The surface we are looking at belongs to the UPF0102 protein GXZ67_06190, from a Clostridiaceae bacterium. It is a patch of hydrophobic side chains on beta strands, bordered by helices and loops, and our binder is a nanobody designed to cover it. Every structure and binding effect you will meet here is computed, and none has been measured.

Here is the target: MNSIEIGIHSEQAVSDYLSRQGYVLLARNLRFHNAGELDLVFLFMRRIVIVEVKSRRASCRYGDAIEAVDSAKKMRIYSAAKRLAHRNGLESCEFCFIVACVTHDRIGNAQKIKISTF

Here is the starting nanobody: QVQLQESGGGLVQAGGSLRLSCAASRSLSSFNLLNWYRQPPGMQRELVATITSNGITRYADSVKGRFTISRDRARNTVYLQMNSLKPEDTGVYYCNALYWNRGLGKLSDYWGQGTQVTVSS

Predicted complex (target, then binder):
């Protein structure tokens, strides 16, 4: 499975996982000209939840930590979220930002999902 | 325009049961979330129960195991079955529906008028 296919499968796995937890998918892969891109946008208990999806292989046996979202990426995500809020009348809604790290096996199947806030 | 109308409230002894109903003026399948909130006397409105478009339910910790949210799509009605009622469950119960209008990119928020539930000791 190539990296594009792994990315698509990772986003779907995260979407399925969060939907089972009561998150409602609103949008995928939203792009904002001169701002950035949002991977997944959910509604959860009246909050707008922005999810950045990252994929990595299970071959990392030496205790790799969950990959944080770097500062430049965070700023692009925040900028895109502000655009989303303005264009859609969501300025009064609470926004939450999470990263979902998906670990895949050697054939590309999602094995586990770890979530943290940023 | 969406209208939500609650019914089924009333006075009940502690330990008793009530079932609240919320009739919607449009199909329940058009909503992303359907909720029950309550407002205890002198307090702010609080979330009690949620059901998503895919049927996933969530409950406030104070009501888990005692309350059940459900829906009847044929009757466009959301229910809240309340068992083992306690005096602290007293309040006005509100039905709430959220709809994401993809064409307008807008989250619409609809509320009922409320129904009083009073639990006496």
């Amino acid at each position: 499975m190539n990296s594009i296919e792994i990315g698509i499968h990772s986003e779907q796995a995260v979407s399925d996982y969060l939907s089972r937890q009561g998150y409602v998918l609103l949008a995928r892969n939203l792009r904002f000209h001169n701002a950035g891109e949002l991977d997944l946008v959910f509604l959860f208990m009246r909050r707008i939840v922005i999810v950045e999806v990252k994929s990595r292989r299970a071959s990392c046996r030496y205790g790799d930590a969950i990959e944080a979202v770097d500062s430049a990426k965070k700023m692009r995500i925040y900028s895109a979220a502000k655009r989303l809020a303005h264009r859609n009348g969501l300025e009064s809604c609470e926004f939450c930002f999470i990263v979902a790290c998906v670990t895949h096996d050697r054939i590309g199947n999602a094995q586990k999902i770890k979530i943290s806030t940023f | 325009q969406v209208q939500l109308q609650e019914s089924g409230g009333g006075l009940v002894q502690a330990g008793g049961s009530l079932r609240l109903s919320c009739a919607a003026s449009r199909s329940l399948s058009s909503f992303n979330l359907l909720n029950w909130y309550r407002q205890p006397p002198g307090m702010q409105r609080e979330l009690v129960a949620t059901i998503t478009s895919n049927g996933i339910t969530r409950y406030a910790d104070s009501v888990k195991g005692r309350f059940t949210i459900s829906r009847d799509r044929a009757r466009n009605t959301v229910y809240l079955q309340m068992n083992s009622l306690k005096p602290e469950d007293t309040g006005v119960y509100y039905c709430n529906a959220l709809y994401w209008n993809r064409g307008l990119g807008k989250l619409s928020d609809y509320w009922g008028q409320g129904t009083q539930v009073t639990v006496s000791s």

Numbering runs sequentially along each chain, without an antibody scheme. At the start, the nanobody's CDR1 rests on target Val24 and Leu43, CDR2 lies around target Gly22, and CDR3 reaches target Leu26, Arg46 and Leu90, among others. Each mutant is made from the best design so far, which we call the reference, and compared with it.

We begin in CDR3 with R102L/D109E. Binder Arg102 only grazes target Leu26, while Asp109 forms a salt bridge with target Arg46. The pair makes predicted binding weaker, and the mutant cannot be placed reliably on the target. Glutamate keeps the charge but adds a carbon, so perhaps the bridge is sensitive to length, though either change could be responsible.

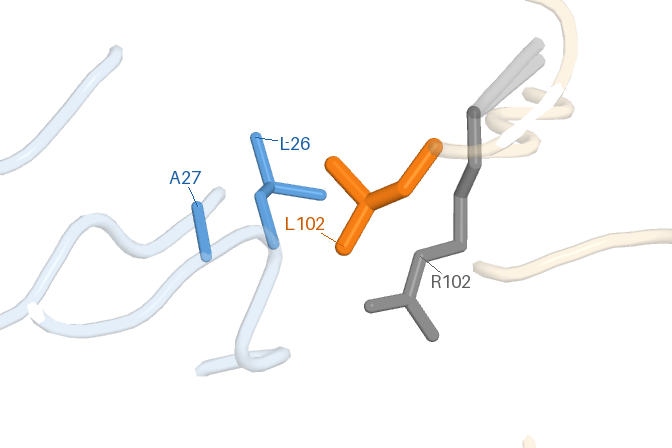
R102L, laid onto the reference pose near target Leu26 and Ala27, with the old side chain gray, the new one orange and target residues blue. Only one of the repeated predictions is pictured each time, with dashes for its possible hydrogen bonds; the text counts only contacts that most of the models share.

N32V/L98V changes Asn32 in CDR1, which rests on target Val24, and Leu98 in CDR3, which meets target Leu43. Next to the reference, this mutant is predicted to bind worse. Its position is uncertain, so we have no contacts to explain why two valines fare poorly on a hydrophobic patch.

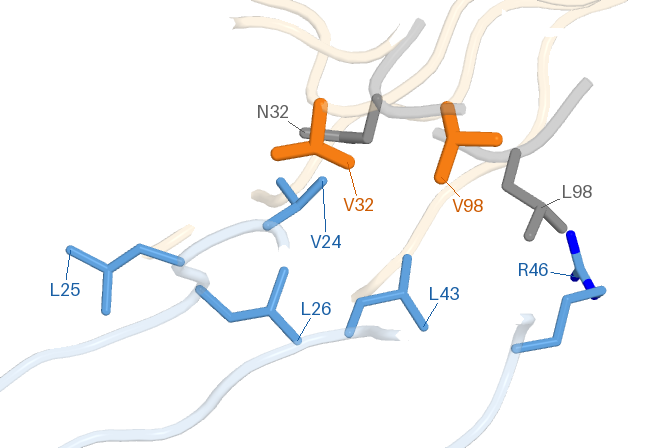
N32V/L98V near target Val24, Leu26, Leu43 and Arg46.

Now to CDR2, with I56V/R58N. Ile56 lies on target Gly22, and Arg58 leans on target Phe44 while hydrogen bonding to the backbone of target Gln21. With these changes, the nanobody is expected to bind more loosely. No convincing complex emerges; shortening both side chains may leave this design too little grip.

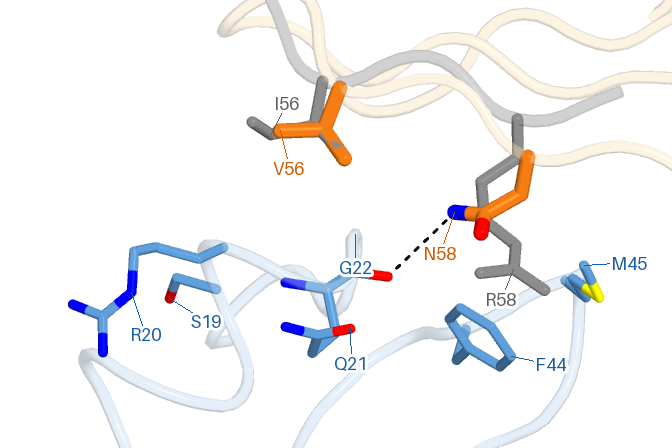
I56V/R58N near target Gln21, Gly22 and Phe44.

N96G/D109K changes two CDR3 partners of target Arg46: Asn96, which hydrogen bonds to it, and Asp109, which pairs with its charge. This makes computed binding weaker, with no dependable pose. Glycine has no side chain to offer, and lysine would probably repel the arginine.

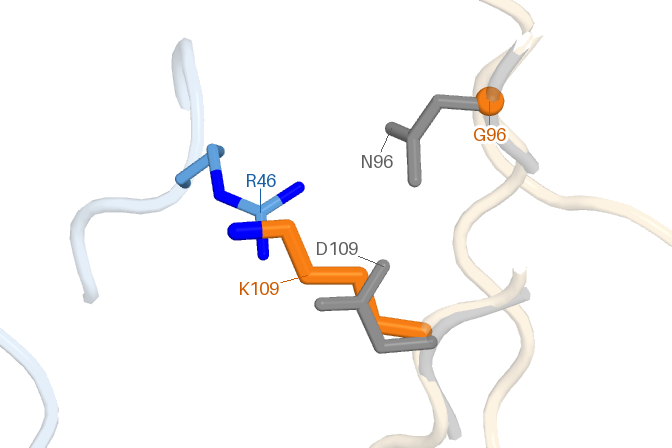
N96G/D109K, laid onto the reference pose beside target Arg46.

Next is R58S/L104F/L107D/D109P. Arg58 contacts target Gln21 and Phe44; in CDR3, Leu104 brushes target Asn88, Leu107 covers target Leu43 and Leu90, and Asp109 holds target Arg46. Compared with the reference, the mutant is predicted to bind worse. Its placement is unresolved, but a charge among leucines and a missing salt bridge are both plausible costs.

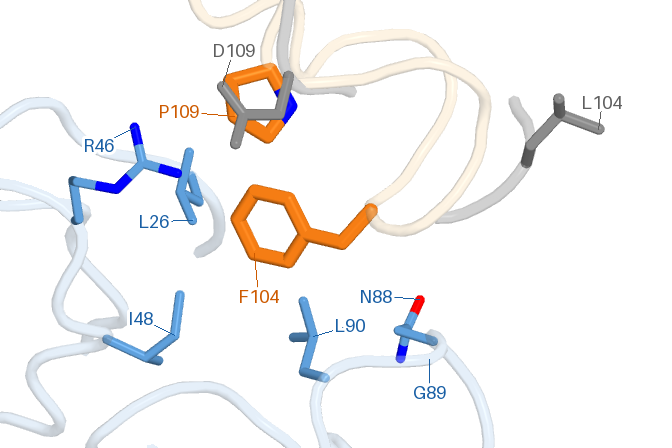
L104F and D109P, laid onto the reference pose near target Arg46, Asn88 and Leu90.

I56V/G105L trims Ile56, over target Gly22, and adds a side chain at CDR3 Gly105, which hardly reaches target Asn88. Once both are in place, the nanobody is predicted to bind far more tightly, and this becomes the reference. Val56 touches target Arg20 as well as Gly22, and Leu105 settles against target Leu30, Phe32 and Arg87. Binder Lys106 now meets target Asn88, and binder Leu107 makes a backbone-to-backbone hydrogen bond with it, although binder Leu33 leaves target Val24. The new leucine probably buries hydrophobic surface and steadies the loop, but we cannot separate its contribution from the valine's.

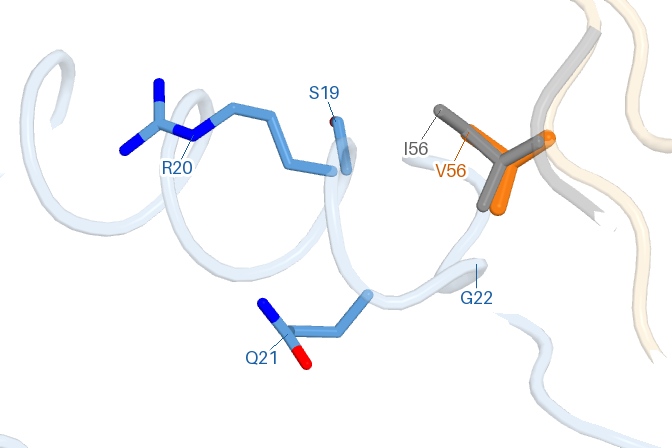
I56V near target Arg20, Gln21 and Gly22.

L33M/D109Q replaces CDR1 Leu33, on target Leu43, and Asp109, the partner of target Arg46. The changes make modelled binding weaker. Met33 reaches target Met45 as well as Leu43, but Gln109 finds no lasting partner, and binder Asn96 loses its hydrogen bond to target Arg46. The extra packing apparently cannot pay for releasing that arginine.

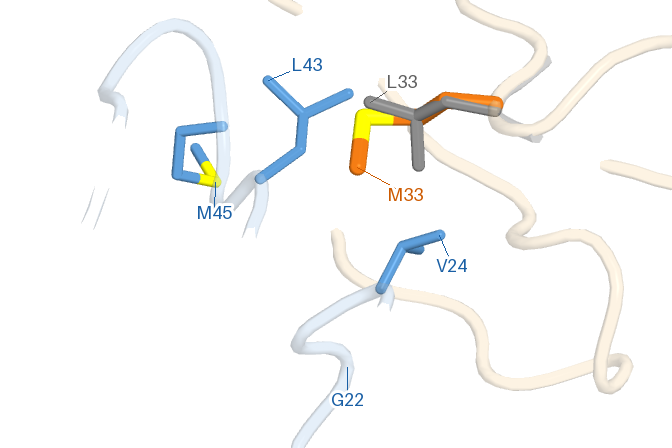
L33M near target Val24, Leu43 and Met45.

K106P/D109G takes Lys106 from beside target Asn88 and Asp109 from target Arg46. Against the reference, this mutant is predicted to bind far worse, and it has no well-defined pose. Glycine cannot form the salt bridge, and proline may distort the loop.

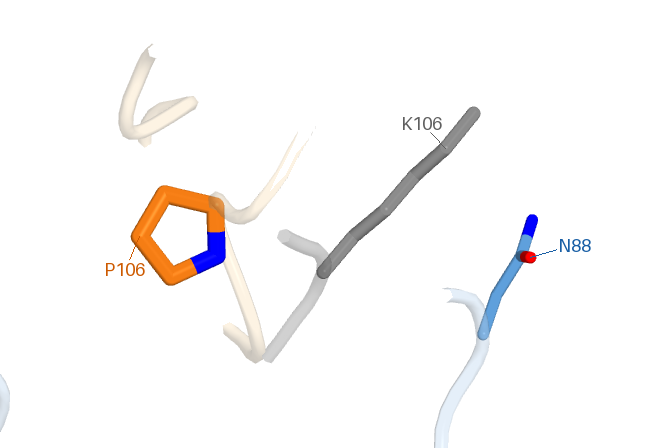
K106P, laid onto the reference pose beside target Asn88.

N32Y/D109E enlarges both Asn32, on target Val24, and Asp109, at target Arg46. With this pair, the nanobody is expected to bind much more loosely. We get no trustworthy contacts, but the ring may crowd the target strand, and the longer acid may fit poorly.

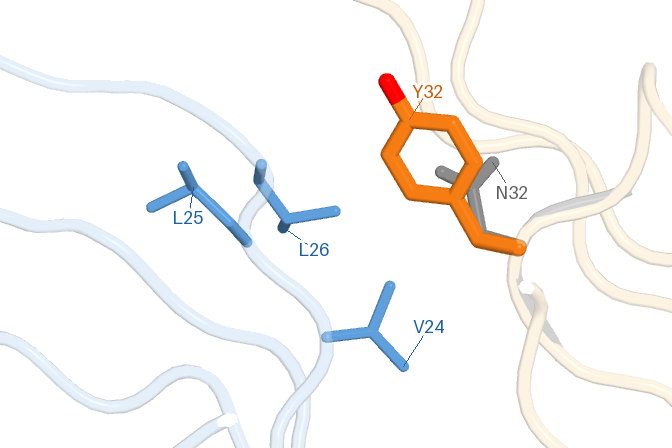
N32Y near target Val24, Leu25 and Leu26.

T52F/L105W puts aromatic rings at CDR2 Thr52, which touches target Gly22 and Val24, and at Leu105, which lies against target Leu30, Phe32 and Arg87. This makes predicted binding far weaker. The complex is too uncertain to inspect, though one or both rings may simply be too large for the space.

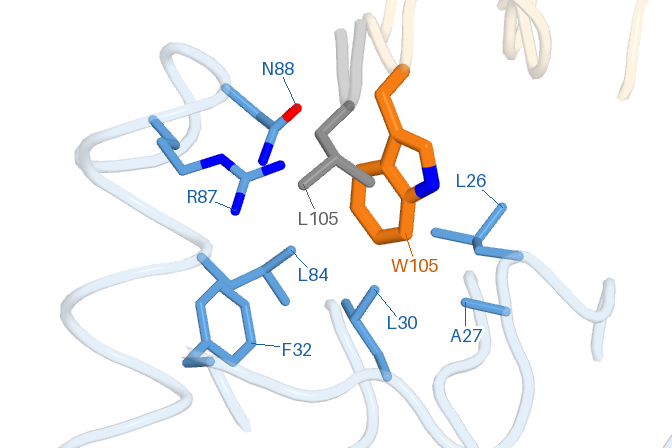
L105W near target Leu30, Phe32, Leu84 and Arg87.

In R58Y/N96G, we replace Arg58, on target Phe44, and Asn96, hydrogen bonded to target Arg46. Beside the reference, the mutant is computed to bind far worse. It finds no settled position. Glycine gives up the side-chain bond, and any aromatic pairing that tyrosine might offer seems not to compensate.

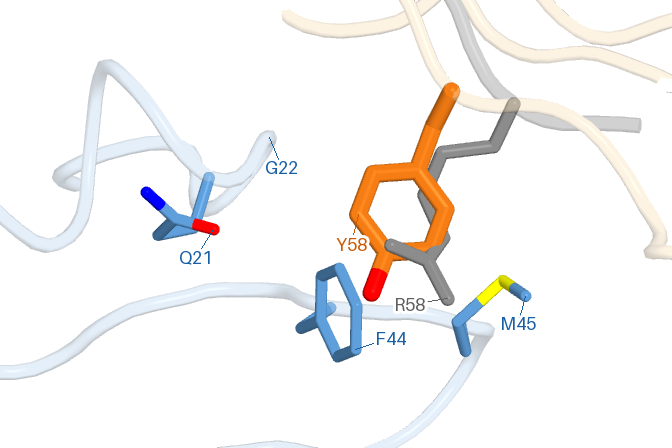
R58Y near target Gln21, Phe44 and Met45.

N32K/L98P returns to Asn32, on target Val24, and Leu98, on target Leu43. Carrying these changes, the nanobody is predicted to hold on far more loosely. Without a reliable structure we can only infer that lysine suits the hydrophobic patch poorly, or that proline disturbs the base of CDR3.

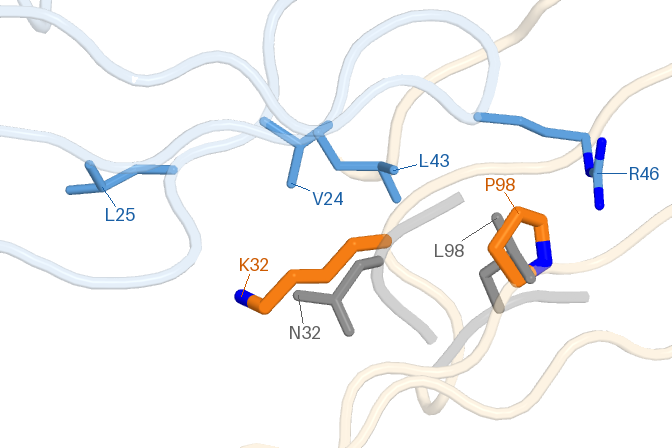
N32K/L98P near target Val24, Leu43 and Arg46.

N96Y/L98R changes Asn96, bonded to target Arg46, together with Leu98, against target Leu43. It makes expected binding much weaker and leaves the pose in doubt. A bulky ring and an added positive charge could both be unwelcome so near the target's arginine.

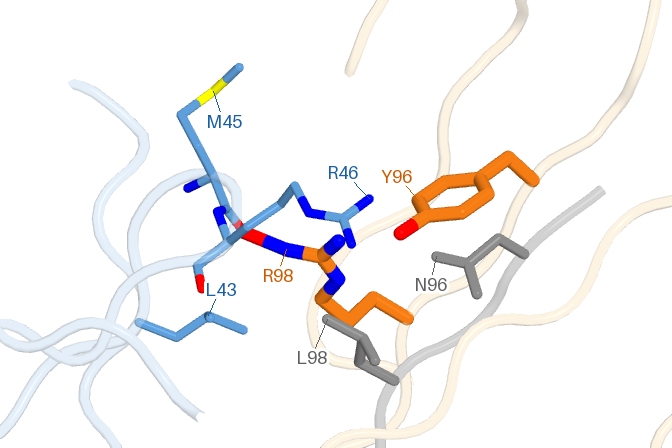
N96Y/L98R near target Leu43, Met45 and Arg46.

Now take N32L/D109E, again at the residues facing target Val24 and Arg46. Relative to the reference, this mutant is predicted to bind far worse. Leu32 touches target Val24 and Leu26, and Glu109 keeps the salt bridge. But look elsewhere on the binder: Asn96 loses target Arg46, Leu98 loses target Leu43, and Trp100 loses target Leu90. The new side chains may be making their own contacts at their neighbours' expense.

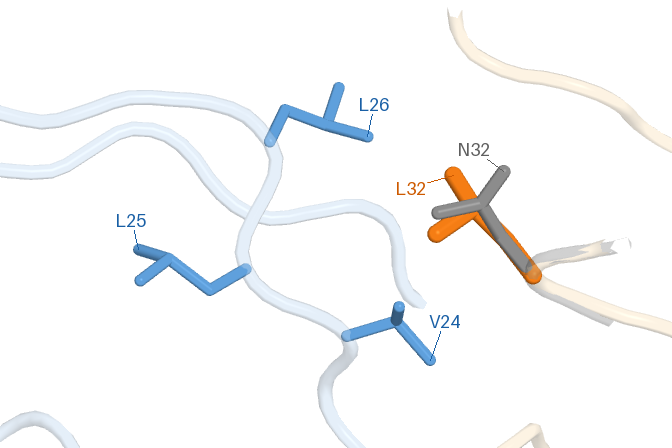
N32L near target Val24, Leu25 and Leu26.

N32I/L33Q changes adjacent CDR1 residues, Asn32 on target Val24 and Leu33 on target Leu43. With both in place, the nanobody is predicted to bind more tightly, and we carry it forward as the reference. Ile32 stays on target Val24, while Gln33 only skims target Leu43 and Met45. Binder Leu107 gains target Gly89, though it and binder Leu98 lose target Leu43. Isoleucine may match the valine better than an amide does, but the contacts do not clearly explain the gain.

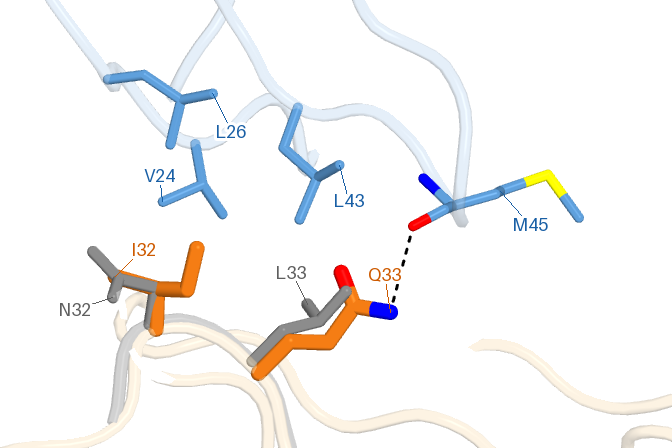
N32I/L33Q near target Val24, Leu43 and Met45.

Q33R/N35E/L105F/L107F spans two loops. In CDR1, Gln33 lightly touches target Leu43 and Met45, and Asn35 has no steady partner. Leu105 sits among target Leu30, Phe32, Leu84 and Arg87, while Leu107 bonds to the backbone of target Asn88 and rests on target Gly89 and Leu90. Together the changes make computed binding far weaker. No credible pose remains; the rings may overfill the leucines' sites, or the new charges may be at fault.

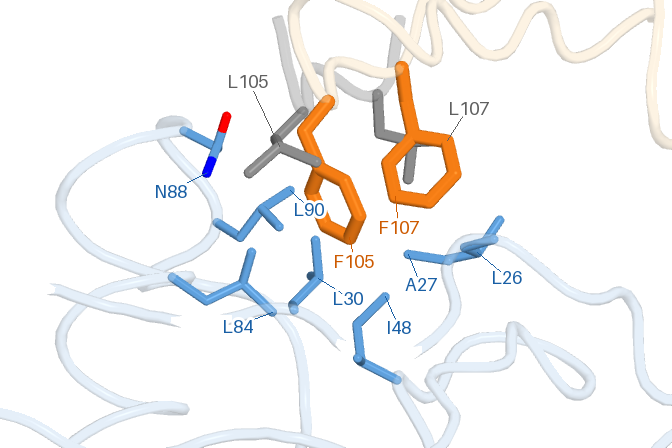
L105F and L107F near target Leu30, Leu84, Asn88 and Leu90.

I32Y/R58M replaces Ile32, on target Val24, and Arg58, on target Phe44. Next to the reference, the mutant is predicted to bind much worse, and its placement is unclear. Tyrosine at 32 again accompanies a loss, which fits crowding, though it never comes alone.

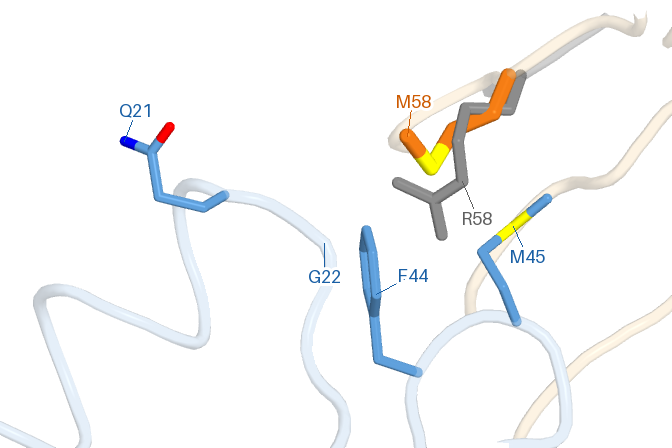
R58M near target Gln21, Phe44 and Met45.

T50A/T52S/R58N/K106E falls mostly in CDR2. Thr50 has no lasting target contact, Thr52 touches target Gly22 and Val24, Arg58 lies on target Phe44, and Lys106 meets target Asn88. Once these changes are made, the nanobody is expected to bind more tightly, giving us a new reference.

Ala50 still has no steady contact, and Ser52 keeps only target Gly22. Asn58 hydrogen bonds to the backbone of target Gln21 and fits against target Phe44 and Met45, while Glu106 adds a hydrogen bond to target Asn88. Binder Gln33 also closes on target Leu43, and binder Val56 on target Gln21. The new bonds plausibly help, but no change is isolated. Notice that Val56 with Asn58 fared poorly in the starting design, so their value seems to depend on the rest of the binder.

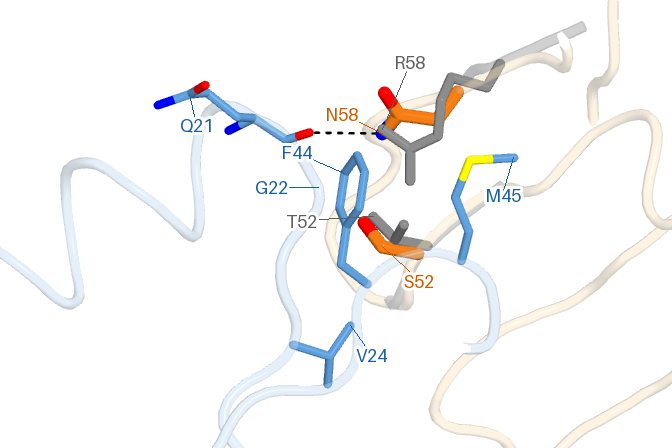
T52S and R58N near target Gln21, Gly22, Phe44 and Met45.

V56G/N58K changes Val56, which covers target Arg20 through Gly22, and Asn58, with its bond to target Gln21. The pair makes predicted binding far weaker. Lys58 still touches target Phe44 and Met45 but lacks the hydrogen bond, Gly56 makes no steady contact, and binder Ser52 loses target Gly22. CDR2 appears to let go of this edge of the site.

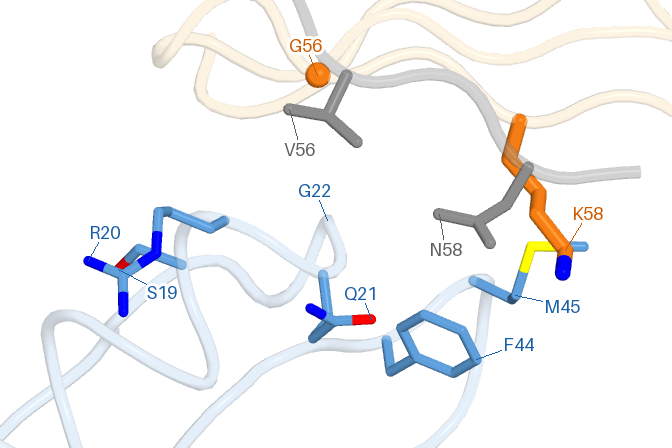
V56G/N58K near target Arg20, Gln21, Gly22 and Phe44.

Our best design overall is therefore N32I/L33Q/T50A/T52S/I56V/R58N/G105L/K106E. Its interface is modelled with confidence, and it is predicted to bind far better than the start.

Here is its sequence: QVQLQESGGGLVQAGGSLRLSCAASRSLSSFIQLNWYRQPPGMQRELVAAISSNGVTNYADSVKGRFTISRDRARNTVYLQMNSLKPEDTGVYYCNALYWNRGLLELSDYWGQGTQVTVSS

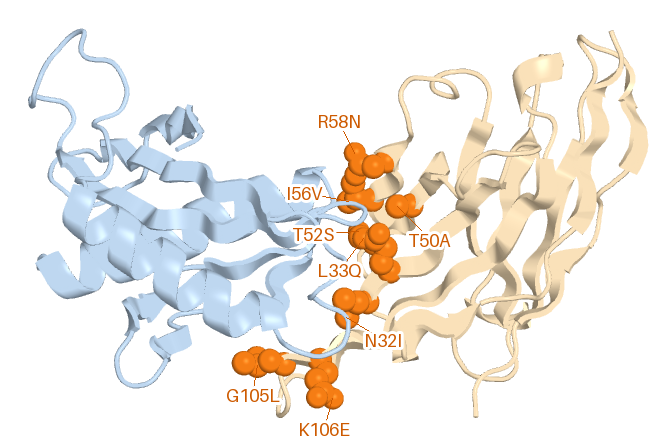
The whole final complex, target pale blue and binder pale orange, with side chains that differ from the start as orange spheres.

So what does this target want? In CDR3, the predictions favor leucine at 105, against target Leu30 and Leu84, and leucine at 107, against target Gly89 and Leu90. Binder Trp100 covers target Leu26 and Leu90, while binder Glu106 and the backbone of Leu107 hydrogen bond to target Asn88. They also favor aspartate at 109, opposite target Arg46: every mutant replacing it loses ground, even with glutamate, though always alongside other changes.

In CDR1, they favor isoleucine at 32 on target Val24 and Leu43, paired with glutamine at 33, which in the final complex bonds to the backbone of target Met45. In CDR2, they favor compact side chains: serine at 52 and valine at 56 around target Gly22, and asparagines at 54 and 58 bonding to the backbone of target Ser19 and Gln21.

What they discourage, with the caution that the changes come in groups, is aromatic bulk at binder positions 32, 52, 105 and 107, proline at the CDR3 positions tried, glycine at 56 or 96, and positive charge facing target Arg46.